The target is a DUF4262 domain-containing protein from Pseudomonadota, possibly just one domain of it.

Target sequence: MNIIRAVALFAASLFSMNTSAKAPLPGFQLPKADSEYDEKVLADIKKVGWHHVHVRAEDGEPSFAYSLGFYANFGQPEIIVFGLPPHIAQQLLNITAIRFAGAKAAYETYTPYDDIAEGMRIAFIPVARQHYREYLGYAGWFYASIKADFPALQMVWPDKQGHFPWEPNYDQSFSRFQLLLDK

Starting minibinder: MLLMDKMWEFMDTLEELLKKYPGVDIWKLKDLLSEFYFGDGDDDDEMYVSVDEDNEVTIERRKK

Predicted structure:
């Protein structure tokens, strides 16, 4: 039983974003699909404004998920998050998508916010360009027409006591679940 | 709040299983456990964990 249902809160009202109210990114063109998966992703981005990418944990590295389309359709950074169960990651990215589509606010980096996940503070940090190819490779494909020149932030979640990795009291046992991409 | 409580139960269970089965791949175990906690199924179902001599782990859902 899932009590939190922040699902698809409502792309239908976001459809007005396809009017001429927002200028397209200079030089941006949708890539050609190379697979059925690509076709589904591009269709979602056209219809809803974004899609998510999941990468399973492998070879000693944590799993992660990230958005596609936040920049192209909302003018907002793409968001990557590590180490959460896929269902949780998808819900948090969806809540962020709703905020990005409905508001012009930008998140301050290294600053906790309590309005994204009930009962857990969430923060954002920059993603250093050296990590784009390894961790945002599908976004690099999507934004290839603009040479992968898109902004990205990492969503960071705290330890059980609510501390973040940059705080002195952070529980280091949690660090294995989150690679920090700000350096 | 219920979602975050379930997330923390998942984390606690993962740590317990890693202590019990130290030879199992942490990421595979995490993946299987994620499907138990957040996949389709009844929250009251029991978890049955099997680990063989080669540290291959499976998790099965059993009805109470």
């Amino acid at each position: 039983m899932n009590i939190i249902r922040a699902v698809a809160l409502f792309a239908a009202s976001l459809f007005s974003m396809n009017t001429s109210a927002k200028a397209p990114l200079p030089g941006f063109q949708l890539p050609k699909a190379d697979s059925e998966y690509d076709e589904k992703v591009l269709a979602d981005i056209k219809k809803v404004g974004w899609h998510h990418v999941h990468v399973r944990a492998e070879d000693g590295e944590p799993s992660f998920a990230y958005s596609l389309g936040f920049y192209a359709n909302f003018g907002q950074p793409e968001i990557i998050v590590f180490g959460l169960p896929p269902h949780i990651a998808q819900q948090l990215l969806n809540i962020t998508a709703i905020r990005f589509a409905g508001a012009k606010a930008a998140y301050e980096t290294y600053t906790p916010y309590d309005d994204i996940a009930e009962g857990m503070r969430i923060a954002f940090i920059p993603v250093a360009r050296q990590h784009y190819r390894e961790y945002l490779g599908y976004a690099g494909w999507f934004y290839a027409s603009i040479k992968a020149d898109f902004p990205a932030l990492q969503m960071v979640w705290p330890d059980k006591q609510g501390h973040f990795p940059w705080e002195p009291n952070y529980d280091q046992s949690f660090s294995r679940f989150q690679l920090l991409l700000d350096k | 709040m219920l979602l975050m409580d379930k997330m923390w139960e998942f984390m606690d269970t993962l740590e317990e299983l890693l202590k019990k089965y130290p030879g199992v791949d942490i990421w595979k175990l995490k993946d299987l456990l994620s499907e138990f906690y957040f996949g389709d199924g009844d929250d009251d179902d029991e978890m049955y964990v099997s680990v063989d001599e080669d540290n291959e782990v499976t998790i099965e859902r059993r009805k109470k």

Every structure and binding effect described here is computed, not measured.

The binder's L3, in its first helix, rests against the target's I88 and Q91. Would L3F be expected to raise or lower binding?

Prediction: Lower it, most likely. The phenylalanine cannot be placed with confidence, so its contacts offer no explanation. A rigid ring may be too bulky here.

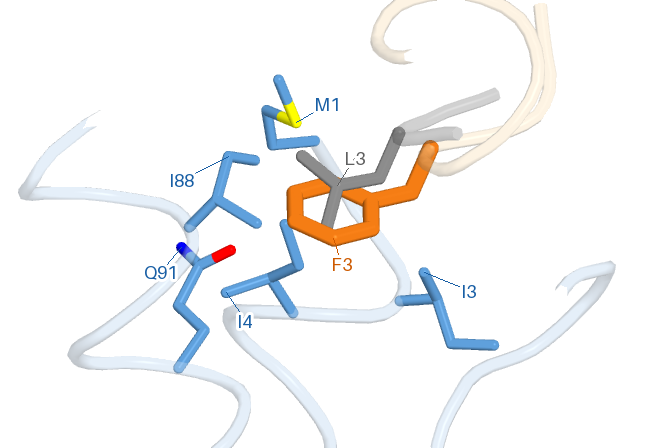
L3F near the target's I88 and Q91, with the old side chain in gray, the new one in orange and target residues in blue. In every panel, a dashed line is a polar contact in that particular model; the discussion ignores those that don't recur across predictions.

Next door, the binder's M4 touches the target's I88 and M120. What would you expect M4L to do to the strength of binding?

Prediction: Probably nothing. Leucine keeps M120 and trades I88 for G119, while contacts elsewhere shift both ways. One flexible hydrophobic side chain seems able to stand in for another, but without a gain the starting design remains the running best.

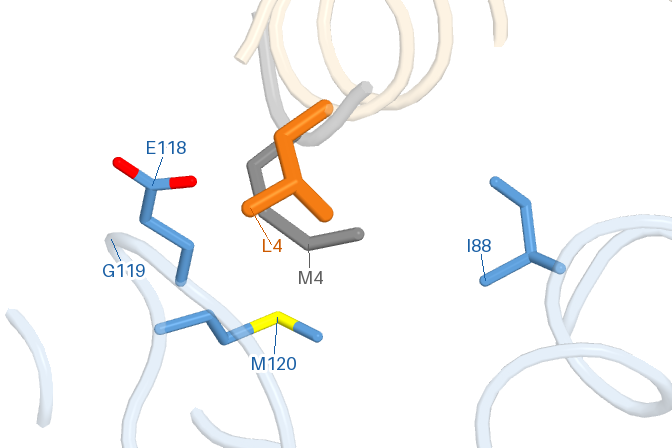
M4L with the target's I88, G119 and M120.

Back at the binder's L3, beside the target's I88 and Q91, what happens to modelled binding if we go with L3H?

Prediction: It gets weaker. Again the modelled arrangement is too uncertain to interpret. Histidine is much more polar than phenylalanine, so their shared ring shape is a plausible culprit.

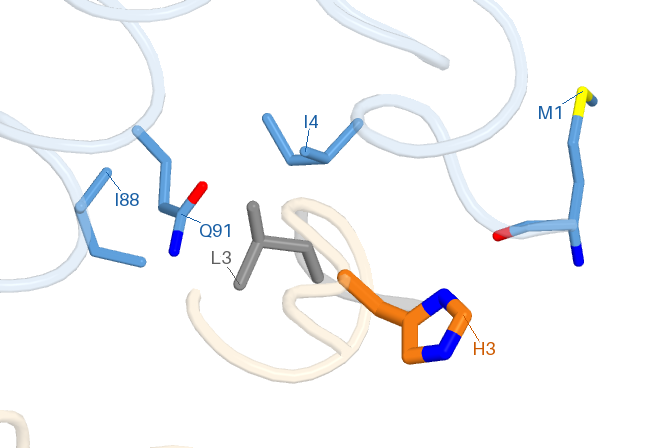
L3H with the target's I88 and Q91.

In the second helix, the binder's I26 leans on the target's R176. If I26E went in, would the modelled complex be more or less stable?

Prediction: More stable. Glutamate still lies against R176 and adds a salt bridge to it. A long side chain with a polar tip probably suits arginine better than isoleucine does, since it can meet both the hydrocarbon stem and the charged end. I26E joins the running best.

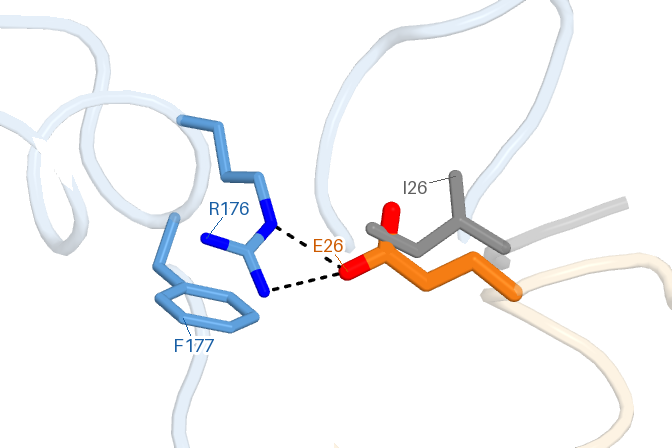
I26E with the target's R176 and F177.

The binder's M7, in the first helix, touches only M120 on the target. Would the M7F variant be expected to bind less well than the running best?

Prediction: No, it would bind far better. Phenylalanine keeps M120 and also reaches the target's L84, P85, I88 and W157. These residues form a hydrophobic pocket that the broad ring appears to fill better than a slender methionine. M7F is carried forward alongside I26E.

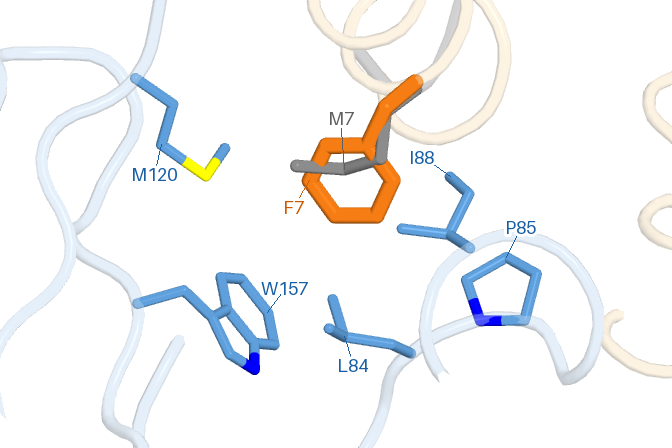
M7F among the target's L84, P85, I88, M120 and W157.

The binder's E26 now lies along the target's R176 and pairs with its charge. Does E26D damage predicted binding?

Prediction: It does; binding suffers. Aspartate keeps the salt bridge, but its nonpolar contact moves from R176 to the target's F177. Among other shifts, the binder's K30 loses a hydrogen bond and its D31 a salt bridge. Being one carbon shorter may force the helix to adjust, so the same charge is not enough.

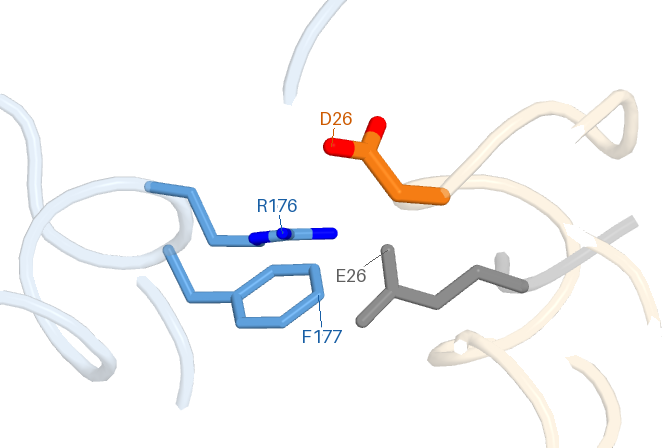
E26D with the target's R176 and F177.

The binder's W8 spreads across the target's M120, W157, D159, K160 and F174. Relative to the running best, would W8Q be expected to raise or lower binding?

Prediction: Lower it, most likely by a lot. No reliable placement emerges for the glutamine. It presumably cannot replace the wide, flat surface that tryptophan lays over this patch.

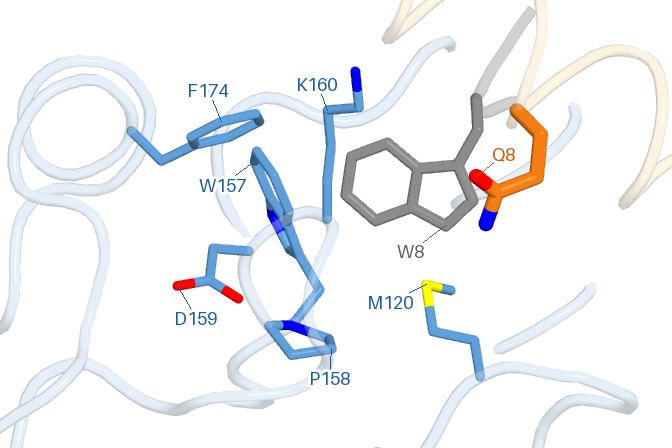
W8Q with the target's M120, W157, D159, K160 and F174.

In the second helix, the binder's F38 sits against the target's P85, H87 and I88. What would you expect F38I to do to binding, if anything?

Prediction: Probably weaken it greatly. Isoleucine gives up all three partners and touches the target's P86 instead. A new salt bridge from the binder's E35 to the target's R56 does not compensate. Both side chains are hydrophobic, which suggests that the ring's reach and shape are what matter.

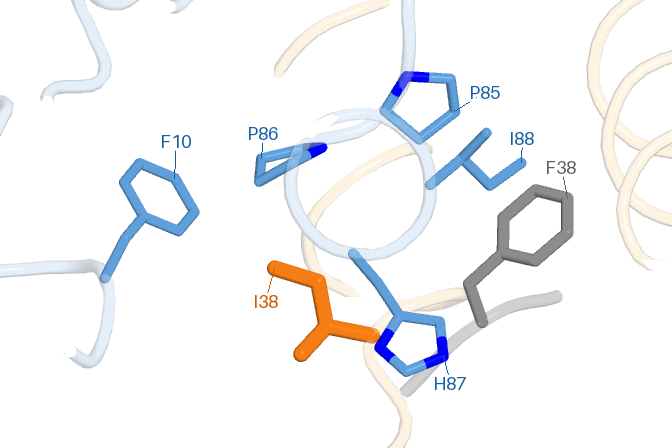
F38I with the target's P85, P86, H87 and I88.

In the running best, the binder's M4 contacts the target's I88, A117, G119 and M120. What happens to modelled binding with M4Q?

Prediction: It gets weaker. Glutamine holds on to G119 alone, and the binder's D31 loses its salt bridge to the target's R56. Glutamine is about as long as methionine, and leucine was tolerated, so the polar amide is the likely mismatch with this greasy surface.

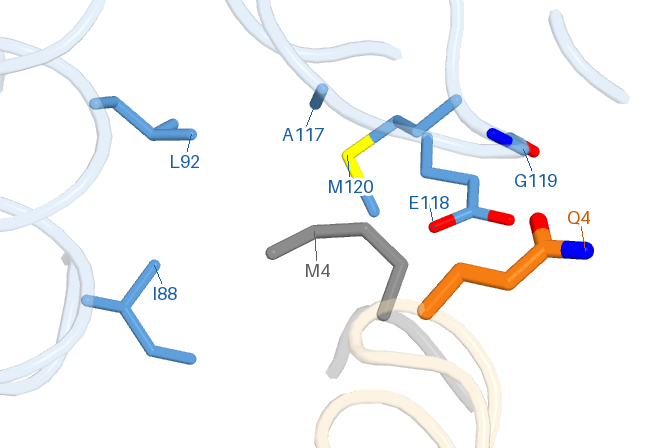
M4Q with the target's I88, A117, G119 and M120.

The binder's K30, in the second helix, hydrogen bonds to the backbone of the target's G83 and touches its F177. With K30F, would the modelled complex be more or less stable?

Prediction: More stable. The hydrogen bond goes, but the ring settles against the target's G83, L84, P85 and F177. Covering this largely nonpolar surface seems worth more than the bond, and it may also avoid the cost of partly burying a charge. K30F enters the running best.

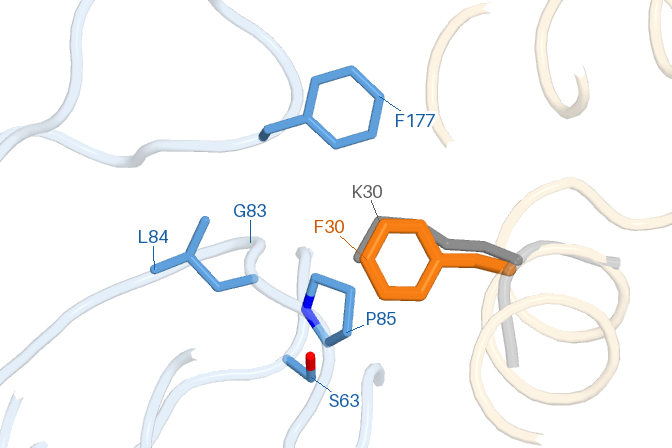
K30F with the target's G83, L84, P85 and F177.

The binder's W8 now covers the target's M120, D159, K160 and F174. Would the W8D variant be expected to bind less well than the running best?

Prediction: Yes, far less well. Aspartate makes no lasting contact with the target, even with K160 nearby. Elsewhere, the binder's D25 ends up near the like charge of the target's D59. As with glutamine, losing the large aromatic surface is the probable cause.

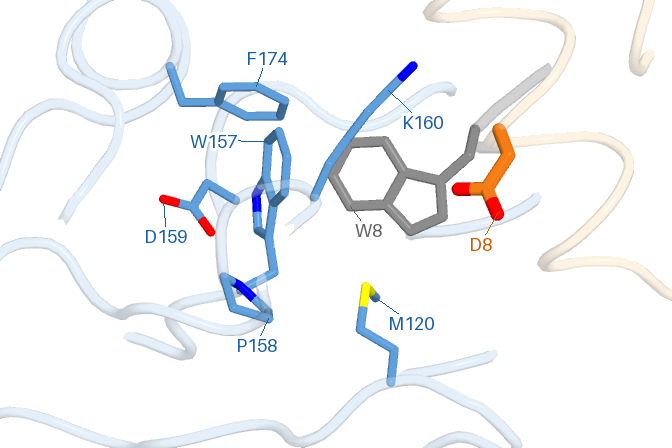
W8D with the target's M120, D159, K160 and F174.

The binder's E26 still rests on the target's R176 and forms a salt bridge with it. Does E26Q damage predicted binding?

Prediction: It doesn't; binding holds steady. Glutamine hydrogen bonds to R176 instead. Taken with the isoleucine and aspartate results, this suggests that a polar tip at the right distance matters more than a full charge. The running best keeps E26.

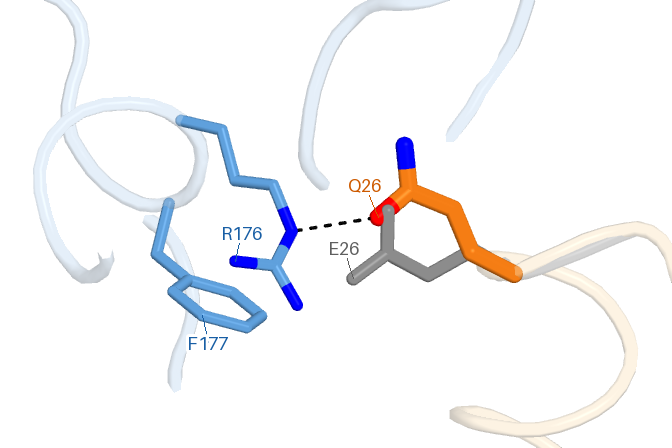
E26Q with the target's R176 and F177.

In the first helix, the binder's L14 touches the target's F177. Would L14Y be expected to raise or lower binding?

Prediction: Neither; it would likely leave binding unchanged. Tyrosine meets the same F177 and finds no further partner. There seems to be room for a ring here but little for it to gain, and L14 stays.

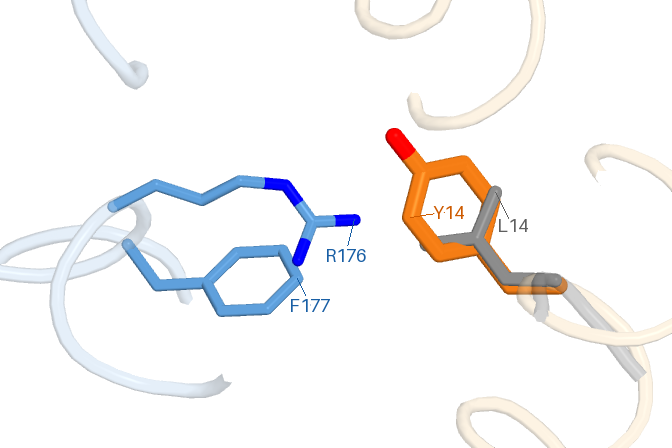
L14Y with the target's R176 and F177.

The binder's F7 nestles among the target's L84, P85, I88, M120 and W157. What would you expect F7Y to do to the strength of binding?

Prediction: Probably weaken it. Tyrosine touches the same residues, so the pocket contacts do not explain the drop. Its hydroxyl may be costly to bury without a hydrogen-bonding partner. Farther off, the binder's E15 also loses a salt bridge to the target's R176.

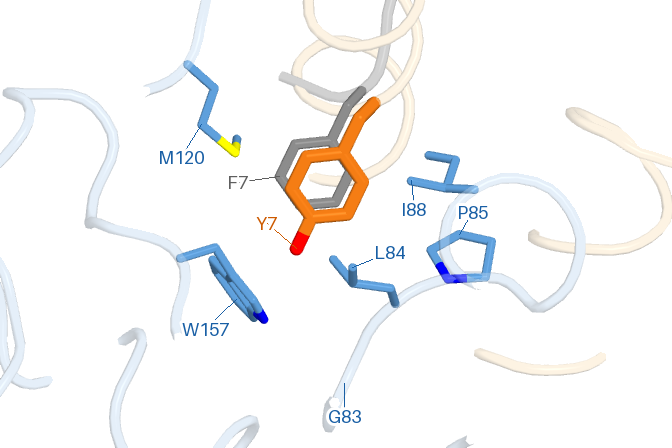
F7Y among the target's L84, P85, I88, M120 and W157.

Staying with the binder's F7, in the target pocket that runs from L84 and P85 to M120 and W157, what happens to modelled binding with F7Q?

Prediction: It gets much weaker. Only the contact with P85 survives. Glutamine is both smaller and more polar than phenylalanine, so it probably leaves the pocket underfilled and poorly matched.

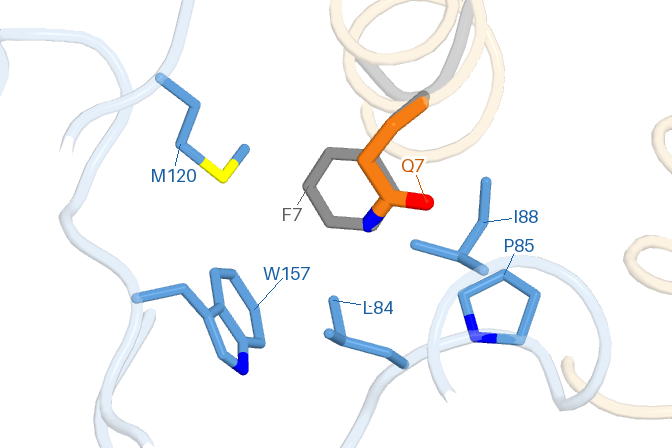
F7Q with the target's L84, P85, I88, M120 and W157.

The binder's L3 still lies against the target's I88 and Q91. If L3N went in, would the modelled complex be more or less stable?

Prediction: About equally stable. Asparagine leaves those partners and hydrogen bonds to the target's E118, while the binder's M1 picks up the target's D115, I116 and A117. The binder's tip appears able to rearrange around a compact polar residue, though it fared worse with either ring. L3 is retained.

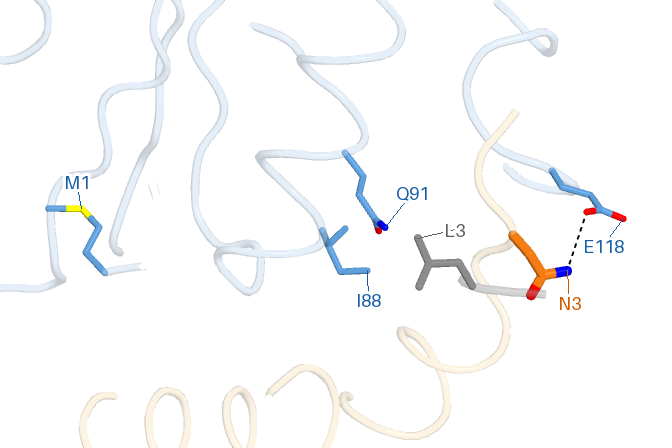
L3N with the target's I88, Q91 and E118.

The best design overall is M7F+I26E+K30F. It is predicted to bind far better than the starting design, and its interface is modelled with confidence.

Final sequence: MLLMDKFWEFMDTLEELLKKYPGVDEWKLFDLLSEFYFGDGDDDDEMYVSVDEDNEVTIERRKK

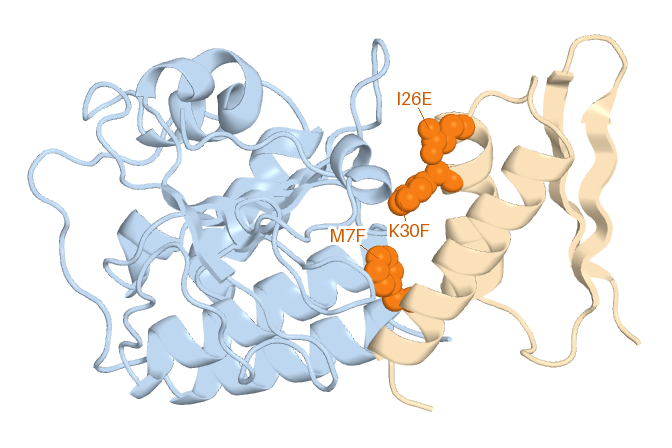
The final complex, with the target in pale blue, the binder in pale orange and the side chains that differ from the start as orange spheres.

So what does this target want? The predictions favor aromatic side chains at four binder positions. F7 fills the target's pocket of L84, P85, I88, M120 and W157, and W8 covers the neighboring patch around M120, K160 and F174. F30 spans the target's G83 to P85 and F177, while F38 meets its P85, H87 and I88.

Around this core, they favor a hydrophobic residue such as methionine or leucine at binder position 4, and glutamate or glutamine at 26 to reach the target's R176. Position 14 accepts leucine or tyrosine, and position 3 leucine or asparagine. The binder's F10, M11 and W27 also make contact, as do salt bridges from D12 and E15, but their importance is untested.

The predictions argue against polar groups at binder positions 4, 7 and 8, even a single added hydroxyl at 7. They also disfavor rings at 3, shortening the side chain at 26, and trading the ring at 38 for a branched side chain.